The binder covers a largely nonpolar patch on the SCP2 sterol-binding domain-containing protein from Marivivens, where a methionine-rich helix lies beside a short strand and a second helix. The binder is a nanobody (VHH) of 118 residues. Every structure here is a prediction, and every statement about binding is deduced from those structures, with nothing measured.

Target sequence: MTFEDNVAIIRKGTERASLSDTLKFDCGDDGCIVLGPEGVATADAPADCTIRISTDNLSKLLHGKLNPMTGVMMGKLKVSGNPAVAMKLGQLISQSL

Starting nanobody: EVQLVESGGGLVQPGGSLRLSCAASDYFFRIQIMGWYRQAPGKGREFVAAIDVSGEPDYADSVKGRFTISRDNSKNTVYLQMNSLRAEDTAVYYCAALTKSRPFGKYWGQGTQVTVSS

Co-folded model of the target and the binder:
């Protein structure tokens, strides 16, 4: 799965959501995906919560093939900032898939 | 608050075995996943193995086939059976846990030393 495929999935998953906080997926050299009140952007901007994760592992996460807590334990994702933001937005994304 | 106590570390010869234990505090039912990390001198802390509430294990590639993680809910304890130990397995082994209320912030034990040496 490409970085752009992940962006499309996230946009679909949040198209009907009302967002007050910002969440960033930091995929390293592939780029960043920021979700916020103005929608989804592919910019490296500050966010209330950042999830550091590879493009491949983000794809697995979005398709339900990576348990987030197992991912944290295995070091496949790292959460910084306010983790409540990640739980809220992750729930919205997974419901649309 | 989760408190984790490791035991079972020690000195062992190459090819030998050890079993590590990690006992959890009164909040064991809140723990969603427990596991083990290790840290060799001069290196960062490295994932070893984890087990979730359903009993599903995961392992680092470097230990697959040699280490087995298991859990005993009656004793609120997780075990790491380490077989075919090598010098490169020498490290401080740390127990770690994630809970429902803190799913991204790990609780850590104090660590137990494992030394594999002739």

Numbering runs sequentially along each chain and follows no antibody scheme. At the start, the nanobody's I33, Y37, F47, A50, L98 and K106 surround target M73, and Y37 hydrogen-bonds to its backbone. The nanobody's F104 lies against target V72, V79, P83, A86 and M87. All replacements are in the nanobody.

## Step 1

What does M34F+F104Y do to the starting design?

It is predicted to be very damaging. M34, in CDR1, only grazes target M73, while F104, in CDR3, covers the nonpolar patch around target V79. The variant has no reliable pose, so its contacts cannot show whether the new ring at 34 or the added hydroxyl at 104 matters. The starting design stays.

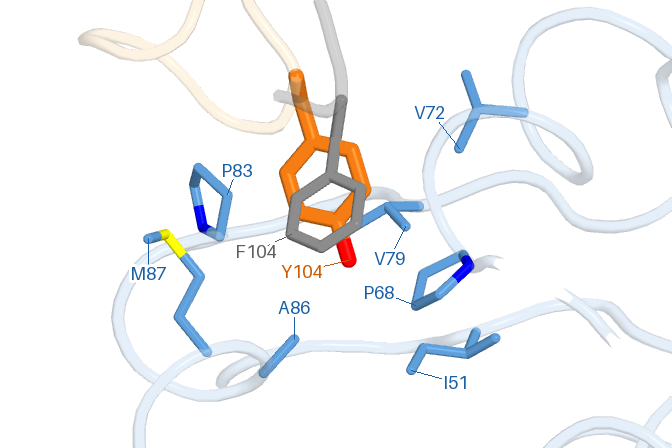
F104Y near target V72, V79 and M87, with the variant laid onto the earlier pose, the old side chain gray, the new one orange and target residues blue. Each close-up shows one of several predicted models, with close polar atoms joined by dashes; the text goes by what most predictions agree on, which may be fewer bonds.

## Step 2

How does A50P+L98I+F104G fare?

The modelled interface deteriorates sharply, and the replacements are dropped. A50, in CDR2, touches target M73, and L98, in CDR3, spans target M69, V72 and M73. Glycine removes the whole ring at 104, a plausible cause, although proline may also strain the backbone and isoleucine branches differently from leucine.

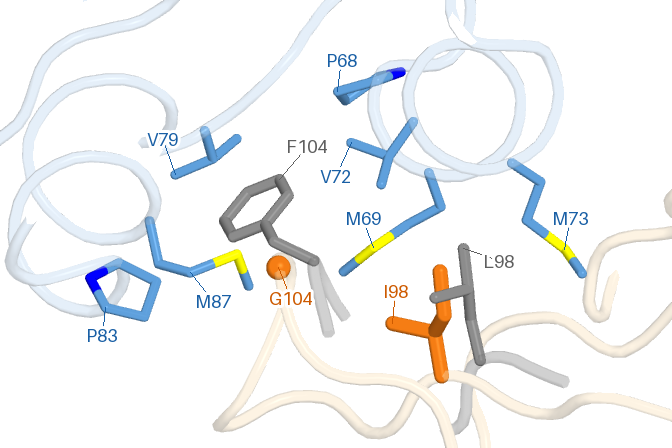
F104G and L98I with target M69, V72, M73 and V79.

## Step 3

What follows from T99W+F104L+K106M, all in CDR3?

This set is expected to hurt badly and is not kept. T99 brushes target M69, and K106 rests against target V72 and M73. All the new side chains are hydrophobic, yet no dependable complex emerges. Shape may matter more than greasiness: tryptophan is much bulkier than threonine, and leucine lacks phenylalanine's flat face.

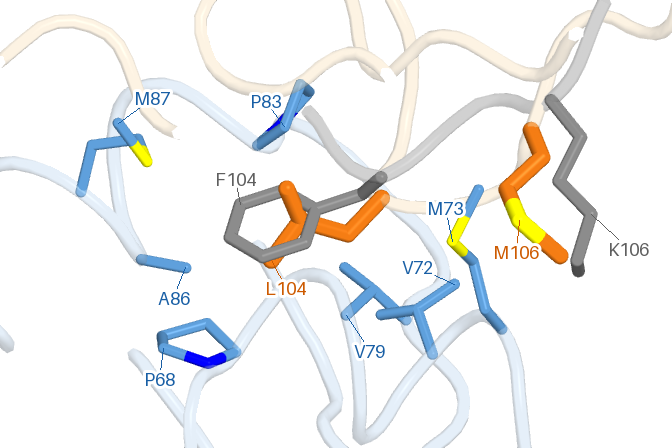
F104L and K106M with target V72, M73, V79 and M87.

## Step 4

What is the effect of T99V+F104N?

The pair is predicted to be highly damaging, so the starting design remains. Valine keeps roughly the shape of T99 beside target M69. Asparagine offers a small polar amide to the valines, proline and methionine that F104 covered. That mismatch is the likelier cause, though it is not tested alone.

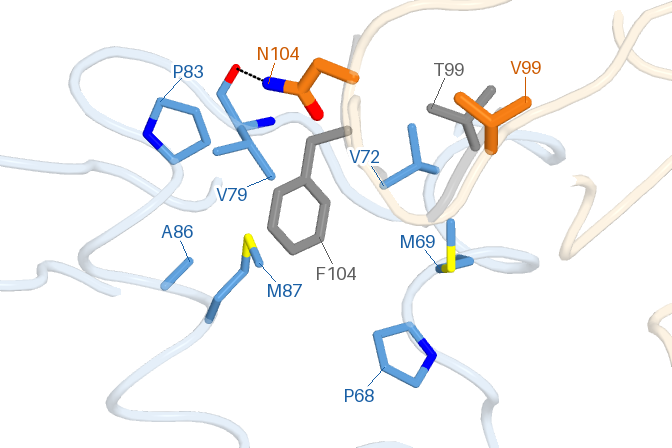
F104N and T99V with target M69, V72, V79 and M87.

## Step 5

How does the design respond to A96S+K100T?

The modelled interface deteriorates greatly, and both are discarded. In CDR3, A96 only skims target M73, and K100 has no lasting contact with the target. The contacts do not explain so large a loss. A hydroxyl near M73 or a shift in the loop's shape could be involved.

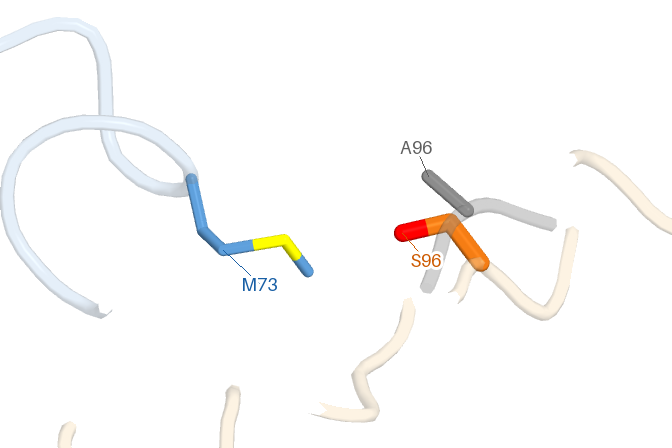
A96S beside target M73.

## Step 6

What happens with G35P+D58S?

These are expected to hurt severely and are left behind. G35, in CDR1, lies at the fringe of target M73, and D58, in CDR2, meets target M74. Proline restricts the backbone and removes its amide hydrogen, which may disturb the surface receiving M73. Serine shortens the reach toward M74. Without a credible pose, neither explanation can be checked.

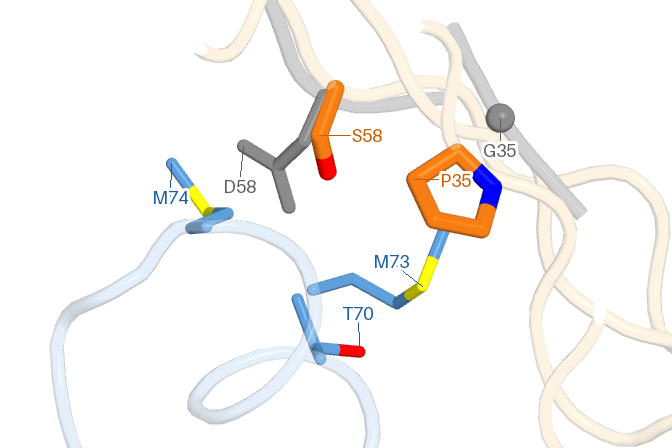
D58S and G35P with target T70, M73 and M74, the variant laid onto the earlier pose.

## Step 7

Where does Q32T+A50Y+P103F lead?

The combination is predicted to be strongly damaging and is rejected. Q32, in CDR1, touches target M69, and P103, in CDR3, touches target M69 and M87. Tyrosine may crowd target M73 where A50 offered only a methyl group, while losing proline could loosen CDR3.

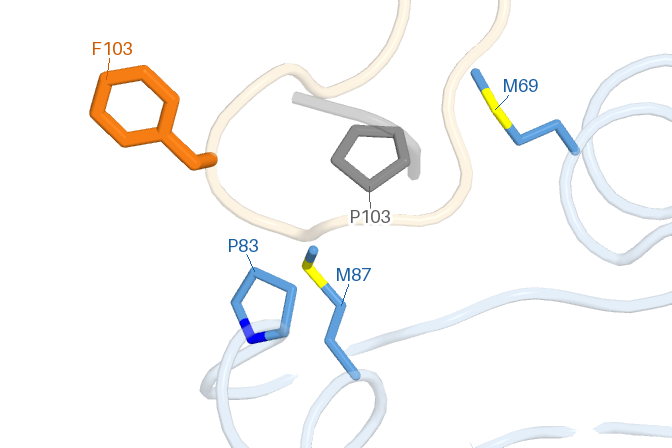
P103F with target M69, P83 and M87, the variant laid onto the earlier pose.

## Step 8

What comes of I33F+P103W+F104I?

The modelled interface deteriorates heavily, leaving the starting design in place. I33, in CDR1, contacts target M69, T70 and M73. Aromatic rings often suit methionine, but those added at 33 and 103 may not find room on either side of M69. Position 104 also loses its ring, so the blame cannot be assigned.

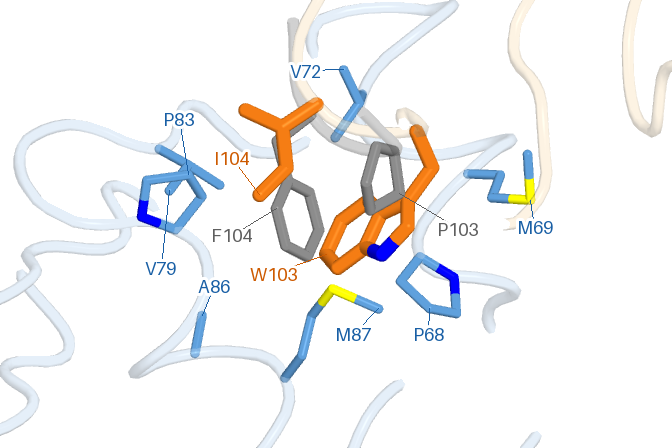
P103W and F104I with target M69, V72, V79 and M87.

## Step 9

What is predicted for I33N+L98Y+F104L?

The set is expected to hurt a great deal and is not adopted. I33 and L98 both give nonpolar cover to target M69 and M73. Asparagine makes one polar, tyrosine enlarges the other, and leucine shrinks the side chain facing target V79. Any of these could account for the lack of a trustworthy pose.

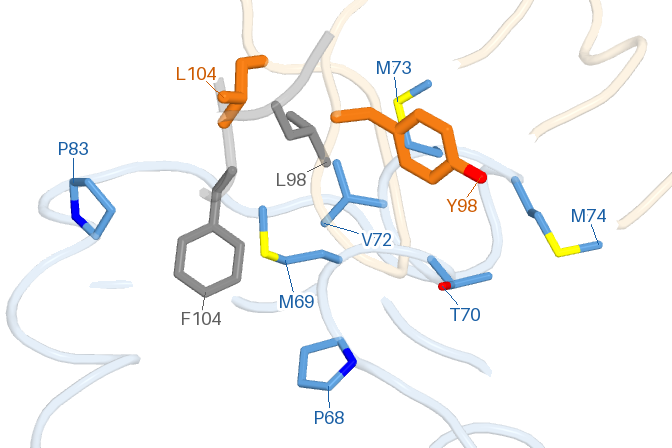
F104L and L98Y with target M69, V72, M73 and P83, the variant laid onto the earlier pose.

## Step 10

How does L98Y+P103F compare?

It is predicted to be very damaging, and neither replacement is carried forward. Both original residues touch target M69. This time I33 and F104 are intact, so the loss comes from this pair, perhaps through crowding around M69 or a reshaped CDR3.

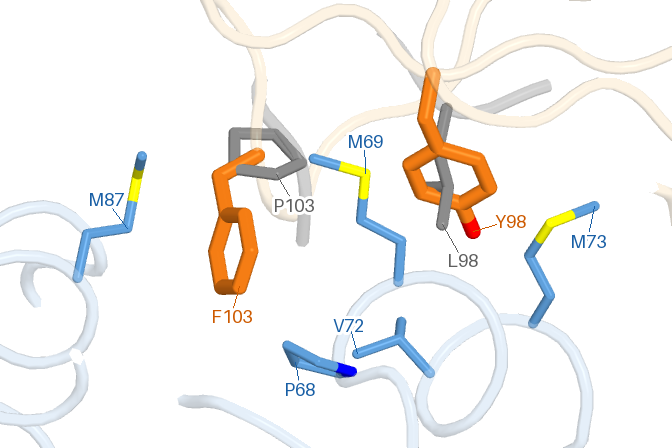
P103F and L98Y with target M69, V72, M73 and M87.

## Step 11

What does I33V+M34F+F104Y bring?

The modelled interface improves greatly, and this becomes the best design so far. V33 keeps target M69 and M73 but gives up T70. F34, like the methionine before it, only grazes M73. Y104 keeps target V72, V79, P83 and M87 and loses A86. Elsewhere, the nanobody's K106 gains a hydrogen bond to the backbone of target V72, and its A96 now rests against M73.

The only difference from step 1 is I33V, so removing a single methyl group reverses the outcome in this background. The smaller side chain may let the target helix settle more snugly. Whether valine would help alone, and what F34 and Y104 each add, remains unknown.

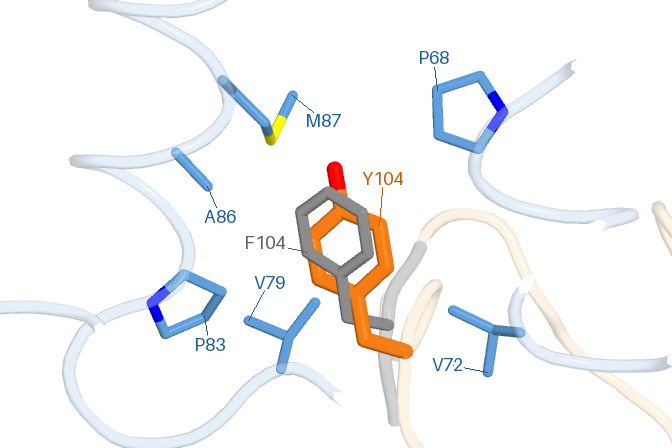
F104Y with target V72, V79, P83 and M87.

## Step 12

What does Q32Y+A96M do to this design?

The pair is expected to hurt badly and is dropped. Q32 meets target M69, and A96 is in contact with target M73. Both replacements add bulk, and a long methionine at 96 may compete for the space the target's own methionine fills. No reliable pose is available to confirm that.

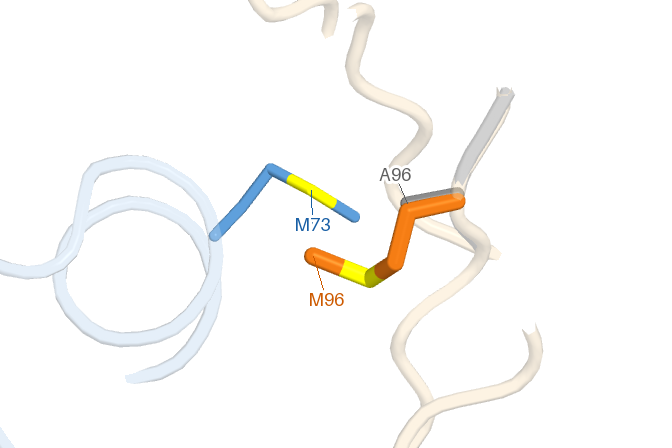
A96M beside target M73, the variant laid onto the earlier pose.

## Step 13

How does V33I+G35R+L98F turn out?

The modelled interface deteriorates steeply, so the step 11 design stands. V33 and L98 contact target M69 and M73, with G35 just at the edge of M73. Restoring isoleucine recreates the combination from step 1, which may be enough to explain the loss. Arginine and phenylalanine also add bulk, and a charge in arginine's case, near M73.

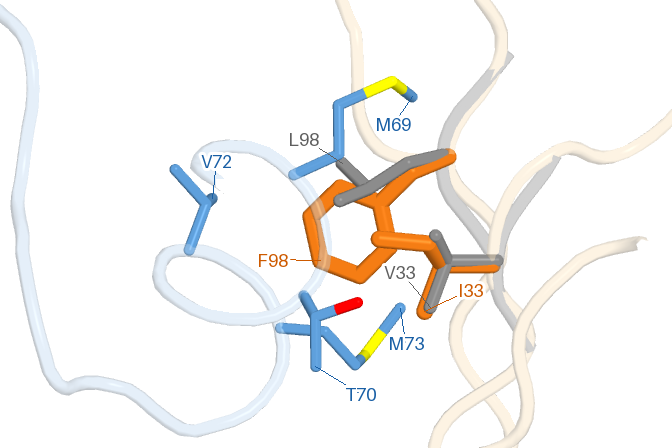
L98F and V33I with target M69, V72 and M73, the variant laid onto the earlier pose.

## Step 14

What is the result of Q32E+V33L?

It is predicted to be severely damaging and is set aside. Glutamate keeps glutamine's shape but puts a negative charge against nonpolar target M69. Leucine reaches farther than valine toward target M69 and M73. The result fits a tight space at 33, though the charge could equally be responsible.

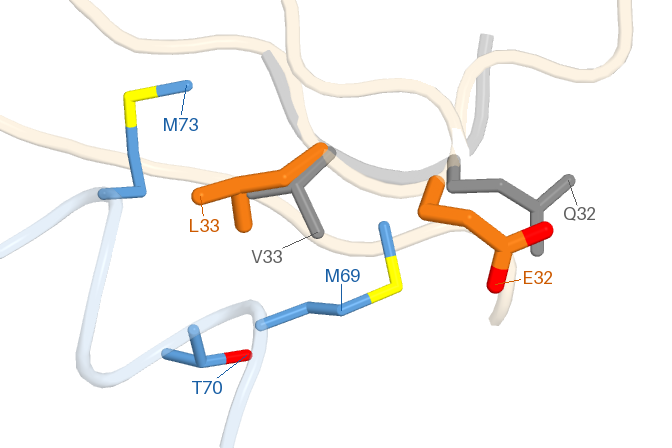
V33L and Q32E with target M69, T70 and M73, the variant laid onto the earlier pose.

## Step 15

How does V33L+F34W+A50D affect the design?

These are expected to hurt greatly, and none is retained. V33 and A50 touch target M73, while F34 has only marginal contact. Aspartate would be costly to bury beside a methionine, which cannot offset its charge. The larger residues at 33 and 34 may also distort the fit.

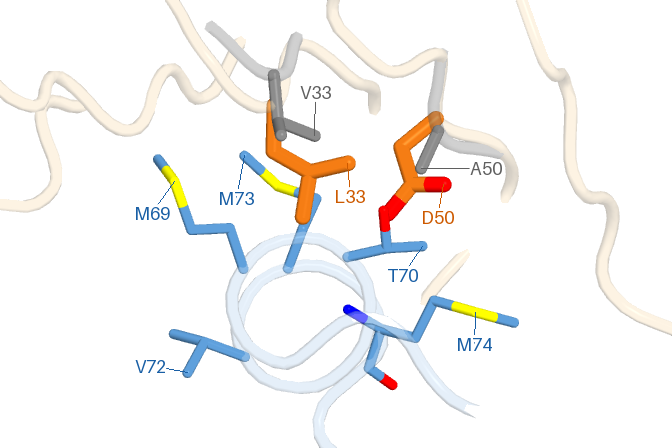
V33L and A50D with target M69, M73 and M74, the variant laid onto the earlier pose.

## Step 16

What changes with F28K+D58H?

The pair is predicted to be advantageous, and it becomes the best design so far. Position 28, in CDR1, makes no persistent contact as either phenylalanine or lysine. H58 keeps the contact D58 had with target M74 and also reaches target T70. A mostly neutral ring probably suits these neighbours better than a carboxylate. The contacts point to H58, but an indirect contribution from K28 cannot be excluded.

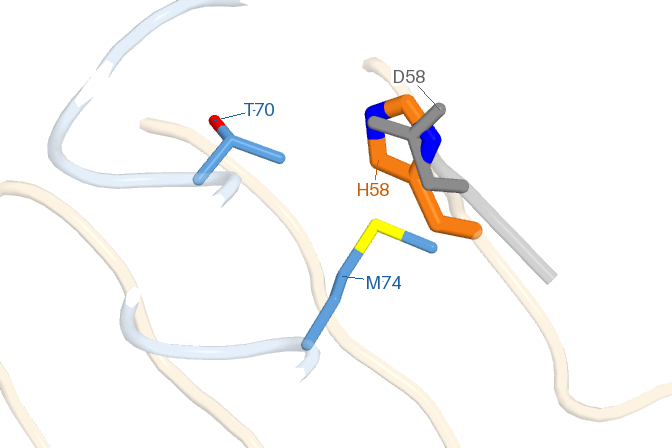
D58H with target T70 and M74.

## Step 17

What happens under G35E+D52Q+P103H?

The modelled interface deteriorates sharply, and the step 16 design is kept. G35 borders target M73, D52 in CDR2 brushes target T70, and P103 lies against target M69. Glutamate brings bulk and charge close to M73, and histidine removes proline's constraint on CDR3. The separate effects are unresolved.

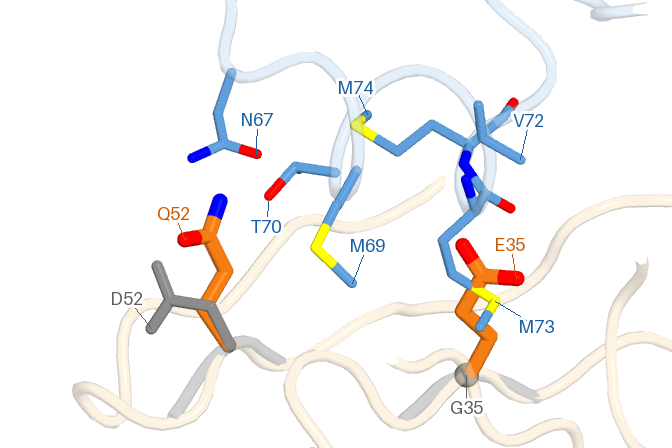
G35E and D52Q with target M69, T70 and M73, the variant laid onto the earlier pose.

## What the target wants

The best design overall carries F28K+I33V+M34F+D58H+F104Y. Its modelled interface is confident and greatly improved over the start.

Final nanobody: EVQLVESGGGLVQPGGSLRLSCAASDYKFRIQVFGWYRQAPGKGREFVAAIDVSGEPHYADSVKGRFTISRDNSKNTVYLQMNSLRAEDTAVYYCAALTKSRPYGKYWGQGTQVTVSS

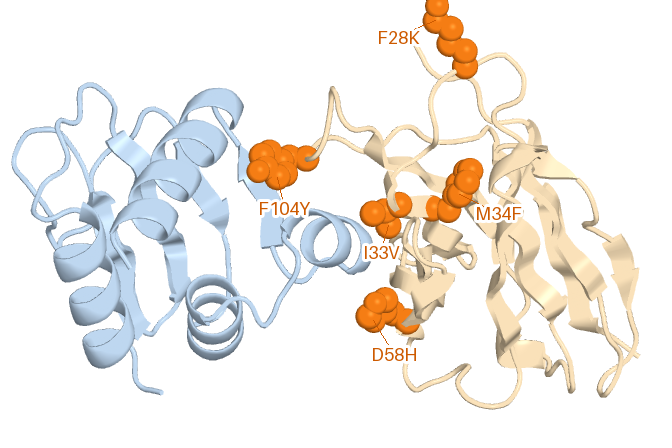
The whole final complex, with the target pale blue, the nanobody pale orange and side chains that differ from the start as orange spheres.

The predictions favor a close-fitting, mostly nonpolar cradle for target M73, formed by the nanobody's V33, Y37, F47, A50, A96, L98 and K106. Y37 and K106 add hydrogen bonds to the backbone of target M73 and V72, respectively. Target M69 is covered by the nanobody's Q32, V33, L98 and P103. The clearest preference is for valine over isoleucine at 33 when F34 and Y104 are present.

The favored designs also keep an aromatic ring at 104 for target V72, V79, P83 and M87, and the best has histidine at 58 for target T70 and M74. They retain glycine at 35, alanine at 50 and 96, leucine at 98 and proline at 103.

The predictions argue against extra bulk or new charges around target M69 and M73, and against non-aromatic residues at nanobody position 104. Those warnings rest on combined replacements, and a replacement in a losing set can still belong in a better design.